# Mutating a minibinder against cysteine dioxygenase

The binder covers a patch of cysteine dioxygenase made mostly of loops, with a few helix and strand residues among them. This surface offers aromatic and aliphatic side chains, exposed backbone, several acidic groups and a lysine. The target comes from fungi of the leotiomyceta group, and the binder is a helical minibinder of 68 residues.

Target sequence: MPFIENQTTTAEPIVPVDVKGKDAFHKLVDDLSAVLGPSSGLDSDDVDPMDIQKLMEGYVSNHEEWQRYALADESRAYTRNLVDEGNGKSNLLVLVWNPGKSSPIHDHANAHCVMKILHGSLKEHRYDWPEQDKINNGEACPLTVTKETILRENEVAYMSDKLGLHKISNPDPNDFAISLHLYTPPNAAHFGCSLFDEKTGKSHHIKQCTFFSNRGLKL

Starting binder sequence: QKRLSKAEFSMRMYVQIYLRRRREKKERGEDDDDDEEDFLAFFDEEDLKKAFSAKQLDELLALFRKLQ

The two are predicted to dock like this:
Amino acid sequence: MPFIENQTTTAEPIVPVDVKGKDAFHKLVDDLSAVLGPSSGLDSDDVDPMDIQKLMEGYVSNHEEWQRYALADESRAYTRNLVDEGNGKSNLLVLVWNPGKSSPIHDHANAHCVMKILHGSLKEHRYDWPEQDKINNGEACPLTVTKETILRENEVAYMSDKLGLHKISNPDPNDFAISLHLYTPPNAAHFGCSLFDEKTGKSHHIKQCTFFSNRGLKL
Amino acid sequence: QKRLSKAEFSMRMYVQIYLRRRREKKERGEDDDDDEEDFLAFFDEEDLKKAFSAKQLDELLALFRKLQ
């Protein structure tokens, strides 16, 4: 049986992505921006992360539609490539994970994070927050994995600080992994996030989670 | 619509990385040395052999020639 792939239900014409006549990926970009209410954040009644997750689940990944955003860099574990800002309420990013590389253990800067796999697979390790009083008193609080999940192409996951911390890894030593992330509100880009040491539970804050590219243009 | 195999997608990523790094060197006024030996030397040879068969390495070099 030959493999049949349908990158969209409607075949895209020869029209370039950056002209009128949007493909399914850029329709998803518009729909994600439109679903955000007048406010955002973990406690906002205007944001239901399930609506974001359902939109992402409905998109069937077609590399021709998003590849212009998938800029890789060999010198780091992964790149963060800005696709859209949702009129200031979000960041929609394409992350490119080098073979076998991982993020640090990190928080989400009081924001929702919805992640979809566009290519390959990613492994998520989750951790509970360390006991800050113990760390402030000089005691080590080693972080332990509370959950491990393998996410495959087109699968979607949700994360926020209410669920703990996580580390994301590309388990394939021979291929890149590509993921689509929506963060709302865009706190990591504006205020940074914290990275955690697995053996001690100690953290340090990075002041800004910067972008490698903006709408396909390396910064 | 043409579909890329896993190997073909990966090859395009390696060529993309190299060509961007070469362009960045040129923008800094550094030497623009541009042959297949420089391409292969840029990446760790053992990593390329893990990712690609010998036939696929030939295909990777052919793709590099096409896209530069």

Every structure here is computed, and every effect on binding is a judgment drawn from the predicted interface, not a measurement. Each step mutates the working design, meaning the best binder so far, and is compared with it.

## Step 1: Gln16Ile and Phe42His

Gln16, in the binder's first helix, hydrogen-bonds to the backbone of target Ala70 and Ala72, while Phe42, in its second helix, rests against target Glu74. Is Gln16Ile with Phe42His predicted to improve on the working design?

No, it is a large step backward, and both mutations are dropped. The variant has no reliable placement on the target. Isoleucine cannot make glutamine's side-chain hydrogen bonds and histidine is more polar than phenylalanine, so either could be responsible.

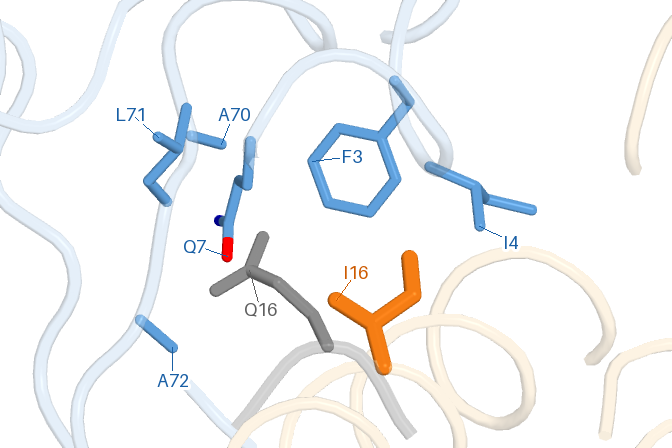
Gln16Ile, with the old side chain in gray, the new one in orange and target residues, including Ala70, Leu71 and Ala72, in blue. Throughout, dashed lines are the polar contacts of just the one model drawn; the text goes by what most predictions agree on, which may be fewer bonds.

## Step 2: Lys6Ala

Binder Lys6, early in the first helix, forms a salt bridge with target Asp172 and lies against Asp175. Which better describes the Lys6Ala variant: a stronger predicted binder than the working design, or a weaker one?

A weaker one, so lysine stays. How the variant would dock is uncertain, but a methyl group probably offers too little reach, and no charge, beside these two aspartates.

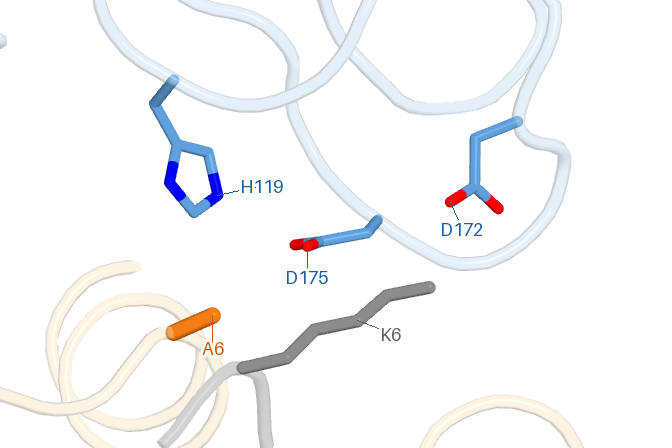
Lys6Ala beside target His119, Asp172 and Asp175.

## Step 3: Arg20Glu

Arg20, in the binder's first helix, hydrogen-bonds to the backbone of target Ala72, forms salt bridges with Asp73 and Glu74, and touches Phe212 and Lys218. Does Arg20Glu tend to improve or spoil predicted binding?

It tends to spoil it, and arginine is retained. No dependable bound structure emerges. Glutamate cannot donate the hydrogen bond, and the acidic loop would likely repel it.

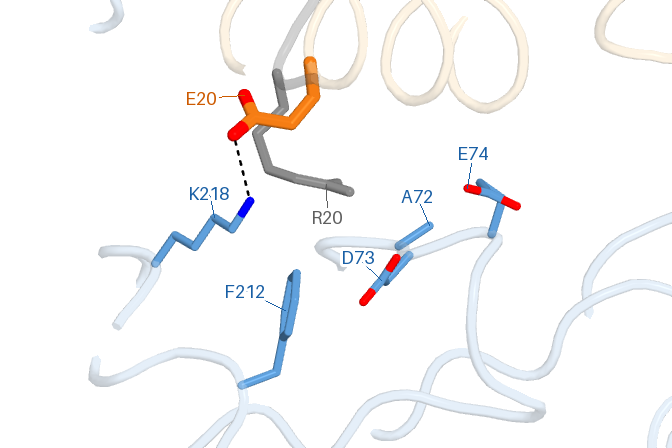
Arg20Glu among target Ala72, Asp73, Glu74, Phe212 and Lys218.

## Step 4: Arg21Gln

The next binder residue, Arg21, also forms salt bridges with target Asp73 and Glu74. What is Arg21Gln expected to do to binding?

It impairs predicted binding severely and is discarded. The variant cannot be positioned with confidence. Glutamine is polar but neutral, which suggests that polarity alone is not enough opposite this pair of carboxylates.

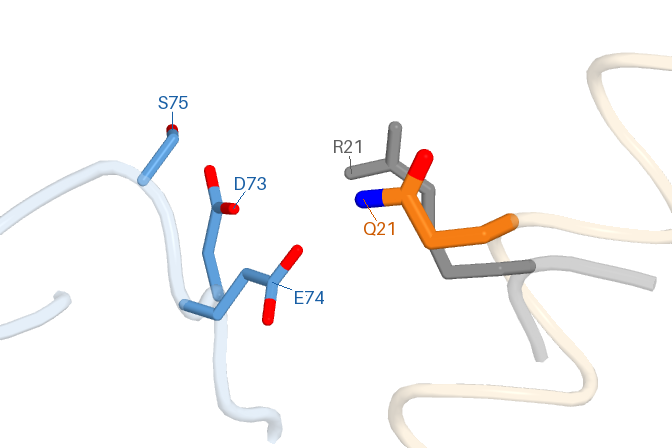
Arg21Gln near target Asp73, Glu74 and Ser75.

## Step 5: Arg21Lys

Arg21Lys puts a different positive group where the binder's arginine pairs with target Asp73 and Glu74. Should you prioritize it when choosing which binders to make?

No, predicted binding falls, so Arg21 stays. Lysine keeps only the salt bridge to Asp73, and target Glu74 also loses its contact with binder Ile17 and its salt bridge with binder Arg20. The setback is smaller than with glutamine, so charge seems to help, while arginine's broad guanidinium group may be better at holding both acids.

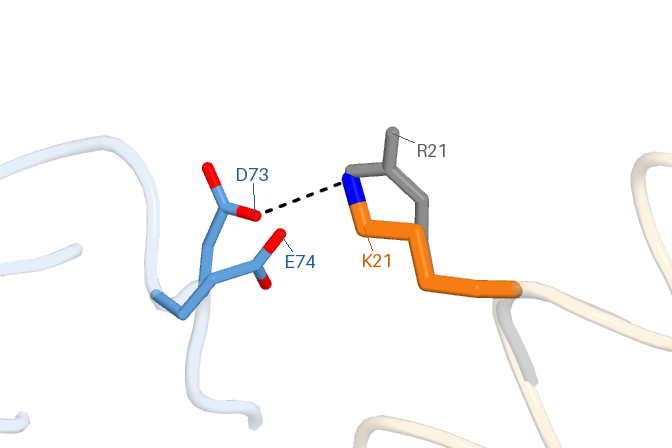
Arg21Lys with target Asp73 and Glu74, the old binder laid onto the new pose.

## Step 6: Glu24Asp

Farther along the first helix, binder Glu24 lies against target Lys218 and forms a salt bridge with it. Is the Glu24Asp variant predicted to outperform the working design?

No, it underperforms by a wide margin and is set aside. Its bound position is unresolved. Aspartate has the same charge but one methylene fewer and is less suited to a helix, so lost reach or helix stability may be the cause.

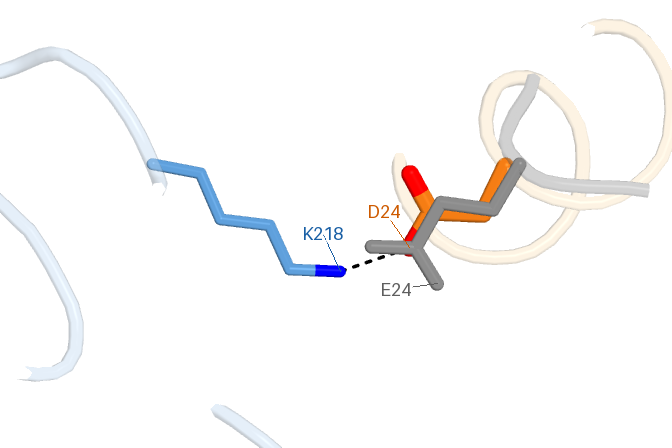
Glu24Asp opposite target Lys218.

## Step 7: Gln16Ile

This time binder Gln16, which hydrogen-bonds to the backbone of target Ala70 and Ala72, changes while Phe42 is left alone. Is Gln16Ile by itself a predicted improvement on the working design?

No, it is a major setback, and glutamine remains. Again there is no trustworthy complex. This mutation is enough to produce a loss like that in step 1, probably because it leaves polar target backbone without a partner. The effect of Phe42His alone is still unknown.

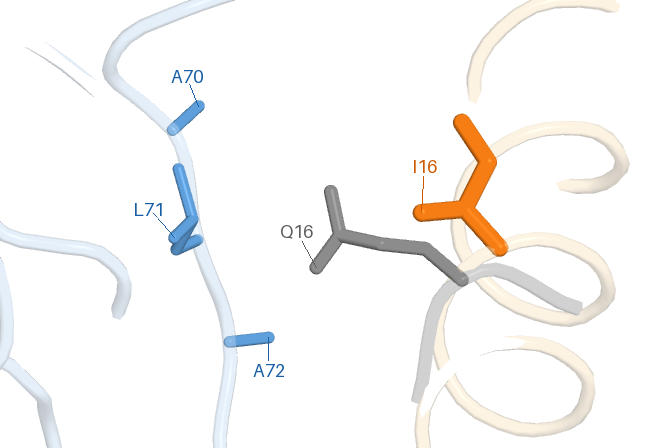
Gln16Ile alongside target Ala70, Leu71 and Ala72.

## Step 8: Glu24Tyr

Glu24Tyr places an aromatic ring where the binder's glutamate pairs with target Lys218. Is the variant modelled as a stronger binder than the working design, or a weaker one?

A much weaker one, and it is not kept. No convincing docking is found. Since both the shorter acid and this large neutral residue fare poorly, the position seems to need glutamate's length and charge together.

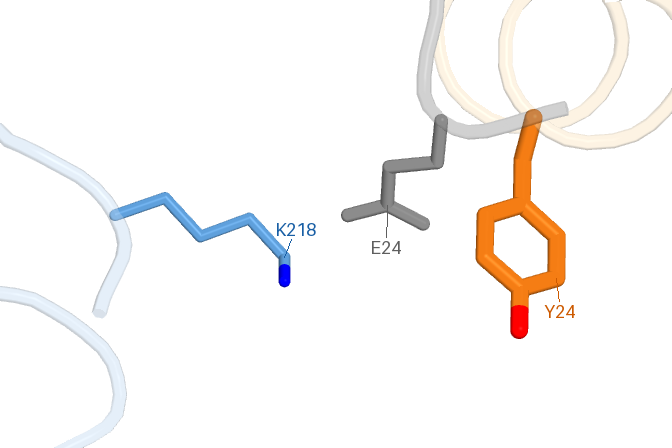
Glu24Tyr next to target Lys218.

## Step 9: Arg20Ser

Arg20Ser puts a small polar residue in place of the binder arginine that spans target Ala72, Asp73, Glu74, Phe212 and Lys218. Is it expected to improve binding or spoil it?

It spoils predicted binding badly, so Arg20 stays. The variant finds no clear seat on the target. Serine adds no negative charge, so repulsion cannot explain both losses at this position. The likelier common cause is the loss of arginine's long, hydrogen-bonding side chain.

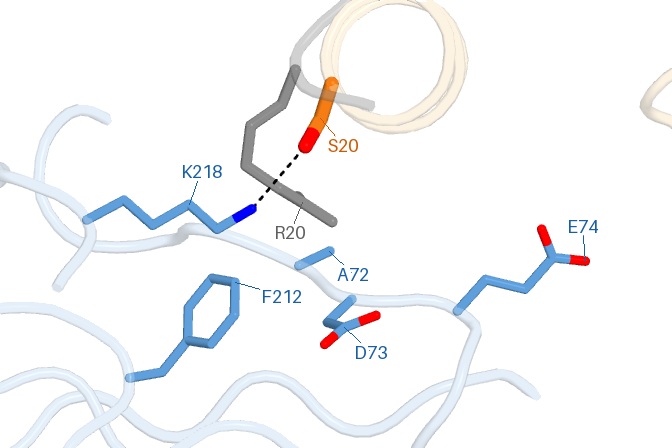
Arg20Ser with target Ala72, Asp73, Glu74, Phe212 and Lys218.

## Step 10: Phe9Tyr

Phe9, in the binder's first helix, nestles against target His63, Trp66, His119 and Ile178. What does Phe9Tyr do to computed binding?

It impairs it greatly and is rejected. The predicted arrangement is too uncertain to show contacts. Tyrosine adds only a hydroxyl, so this site may lack the room or the hydrogen-bond partner for one.

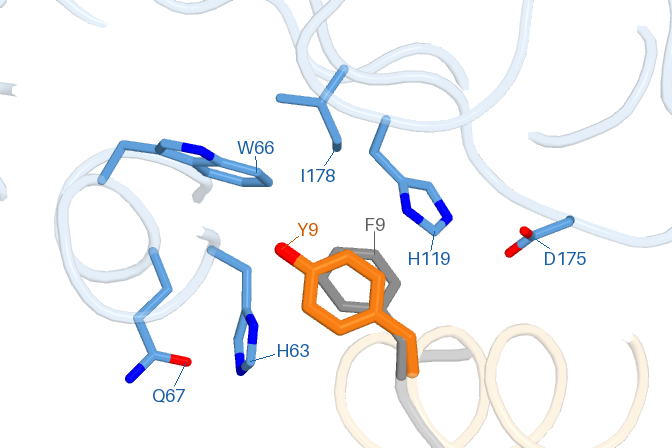
Phe9Tyr near target His63, Trp66, His119 and Ile178, the variant laid onto the earlier design's pose.

## Step 11: Phe9Ile and Asp47Lys

Binder Phe9 touches target His63, Trp66, His119 and Ile178, whereas Asp47, in the binder's third helix, makes no lasting contact with the target. Should you prioritize a binder carrying Phe9Ile and Asp47Lys?

Yes, predicted binding rises, and both mutations enter the working design. Ile9 touches just the two histidines, binder Met13 picks up target Ile178, and Lys47 likewise has no regular partner. Binder Ile17 loses contact with target Glu74, and binder Arg20 loses its salt bridges to Asp73 and Glu74.

These contacts do not readily explain the gain. A smaller nonpolar residue may let the helix settle differently, or the added positive charge may suit an acidic surface from a distance. Neither mutation can be credited alone.

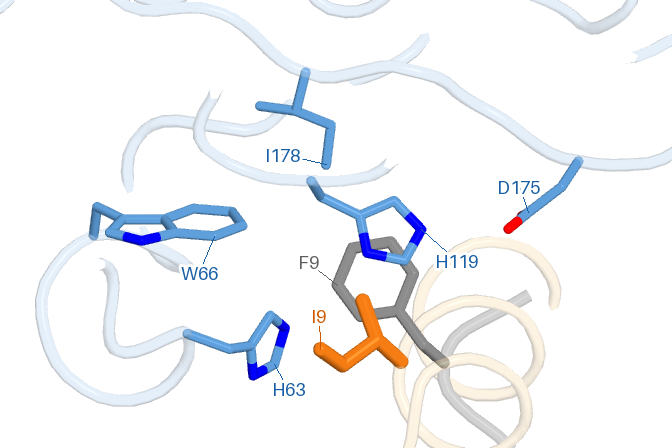
Phe9Ile among target His63, Trp66, His119, Asp175 and Ile178.

## Step 12: Ile9Asn and Glu24Trp

Binder Ile9 now sits against target His63 and His119, and binder Glu24 against target Lys218. Does the variant with Ile9Asn and Glu24Trp outperform the working design in predicted binding?

No, it falls far short, and neither mutation is kept. There is no reliable bound structure to inspect. A polar group at position 9 and a bulky ring at position 24 each echo an earlier loss, but their shares cannot be separated here.

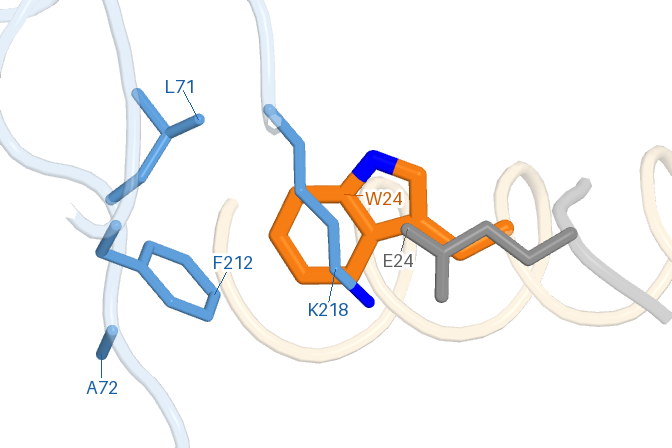
Glu24Trp near target Leu71, Ala72, Phe212 and Lys218.

## Step 13: Tyr14Leu

Midway along the first helix, binder Tyr14 leans on target Phe176. Is Tyr14Leu predicted to be an improvement on the working design?

No, it is a long step backward and is dropped. The binder's placement becomes doubtful. Leucine is hydrophobic, but it probably cannot match the reach and flat face that a ring presents to Phe176.

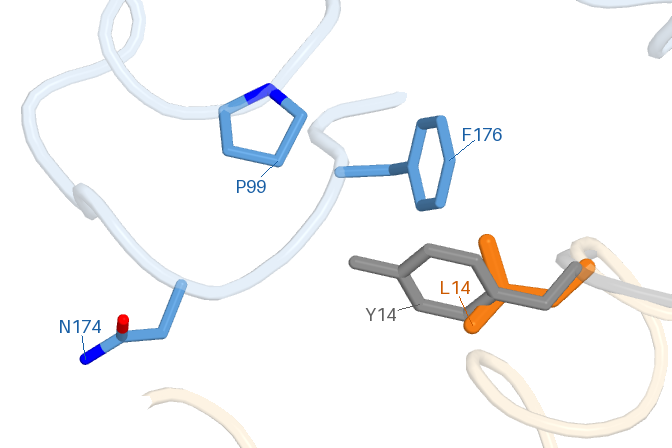
Tyr14Leu with target Pro99, Asn174 and Phe176, the variant laid onto the earlier design's pose.

## Step 14: Tyr14Phe

Tyr14Phe removes the hydroxyl from the binder ring that meets target Phe176. Which better describes the variant: a stronger predicted binder than the working design, or a weaker one?

A stronger one, and Phe14 is carried forward. It still rests on Phe176, so the contacts alone do not account for the difference. Together with the leucine result, this suggests that the ring is useful, while the hydroxyl may be costly to shield from water.

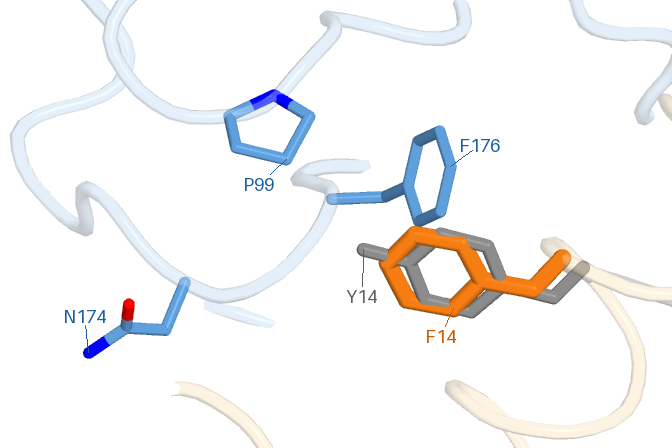
Tyr14Phe beside target Pro99, Asn174 and Phe176.

## Step 15: Phe14Val and Phe42Val

Binder Phe14 contacts target Phe176, and binder Phe42 contacts target Glu74. Do Phe14Val and Phe42Val together tend to improve or spoil modelled binding?

They spoil it severely, so both phenylalanines stay. No well-defined complex results. Losing the ring at position 14 is a plausible cause, given step 13, but the smaller side chain at position 42 may also contribute.

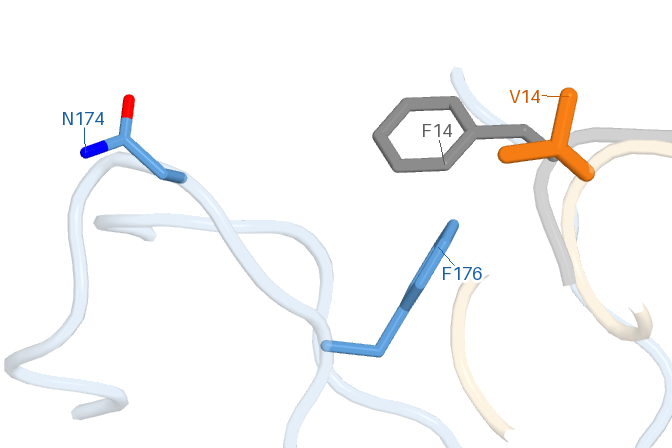
Phe14Val near target Asn174 and Phe176.

## Step 16: Lys2Thr

Lys2, in the loop at the binder's N terminus, only grazes target Asn62 and Glu64. What does Lys2Thr do to predicted binding?

It leaves it about the same, and the working design keeps lysine. Threonine just brushes Glu64. This position probably lies too near the rim of the interface for the swap to matter.

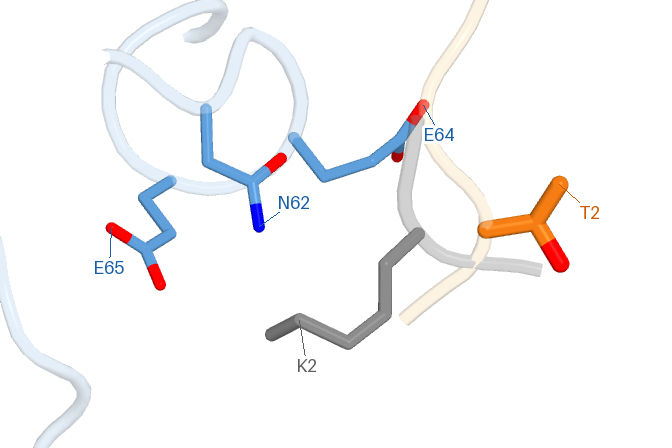
Lys2Thr beside target Asn62, Glu64 and Glu65.

## Step 17: Met13Leu

Met13, in the binder's first helix, lies against the nonpolar target residues Val96, Phe176 and Ile178. Should Met13Leu be a priority when choosing which binders to make?

Yes, predicted binding rises, and Leu13 joins the working design. Of those target residues, leucine touches only Phe176. Elsewhere, binder Gln16 gains contact with target Leu71, and binder Arg20 comes against target Lys218 as binder Glu24 loses its packing there. Leucine is less flexible than methionine and may seat the helix better, even though it covers less of the target itself.

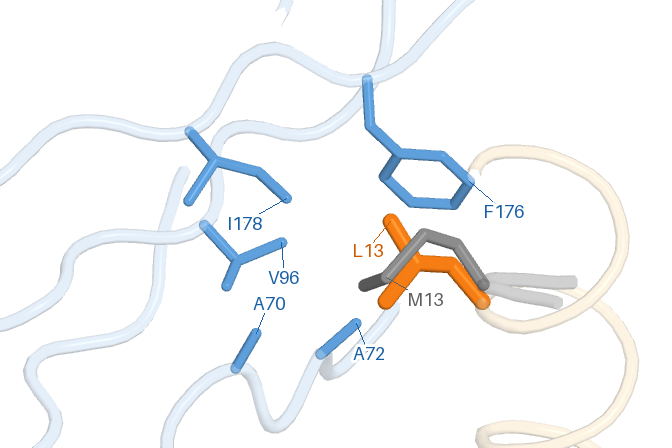
Met13Leu among target Ala70, Ala72, Val96, Phe176 and Ile178.

## The resulting design

The best design overall carries Phe9Ile, Met13Leu, Tyr14Phe and Asp47Lys. It is predicted to bind far better than the starting design, and its interface is modelled with confidence.

Final binder sequence: QKRLSKAEISMRLFVQIYLRRRREKKERGEDDDDDEEDFLAFFDEEKLKKAFSAKQLDELLALFRKLQ

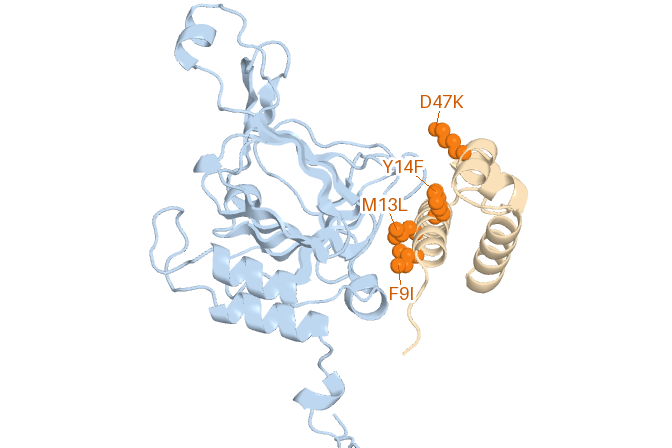
The whole final complex, with the target in pale blue, the binder in pale orange and the side chains that differ from the start as orange spheres.

## What this target wants from a binder

The predictions favor an interface carried by the binder's first helix, with a nonpolar cluster on one stretch: isoleucine at position 9 against target His63 and His119, and leucine at 13 and phenylalanine at 14 against target Phe176. The gain with Ile9 is seen only together with Lys47.

Farther along, they favor long polar side chains. Binder Gln16 and Arg20 hydrogen-bond to the backbone around target Ala72, and binder Glu24 forms a salt bridge with target Lys218. Binder Lys6 and Arg21 are also preferred to the replacements tried, although their starting salt bridges are absent from the final model. Binder Phe42 rests on target Glu74 but is never tested alone, while position 2 accepts lysine or threonine.

The predictions argue against a hydroxyl on a ring at binder position 9 or 14, losing the ring at 14, isoleucine at 16, replacing the positive residues at 6, 20 and 21, and a shorter or aromatic side chain at 24.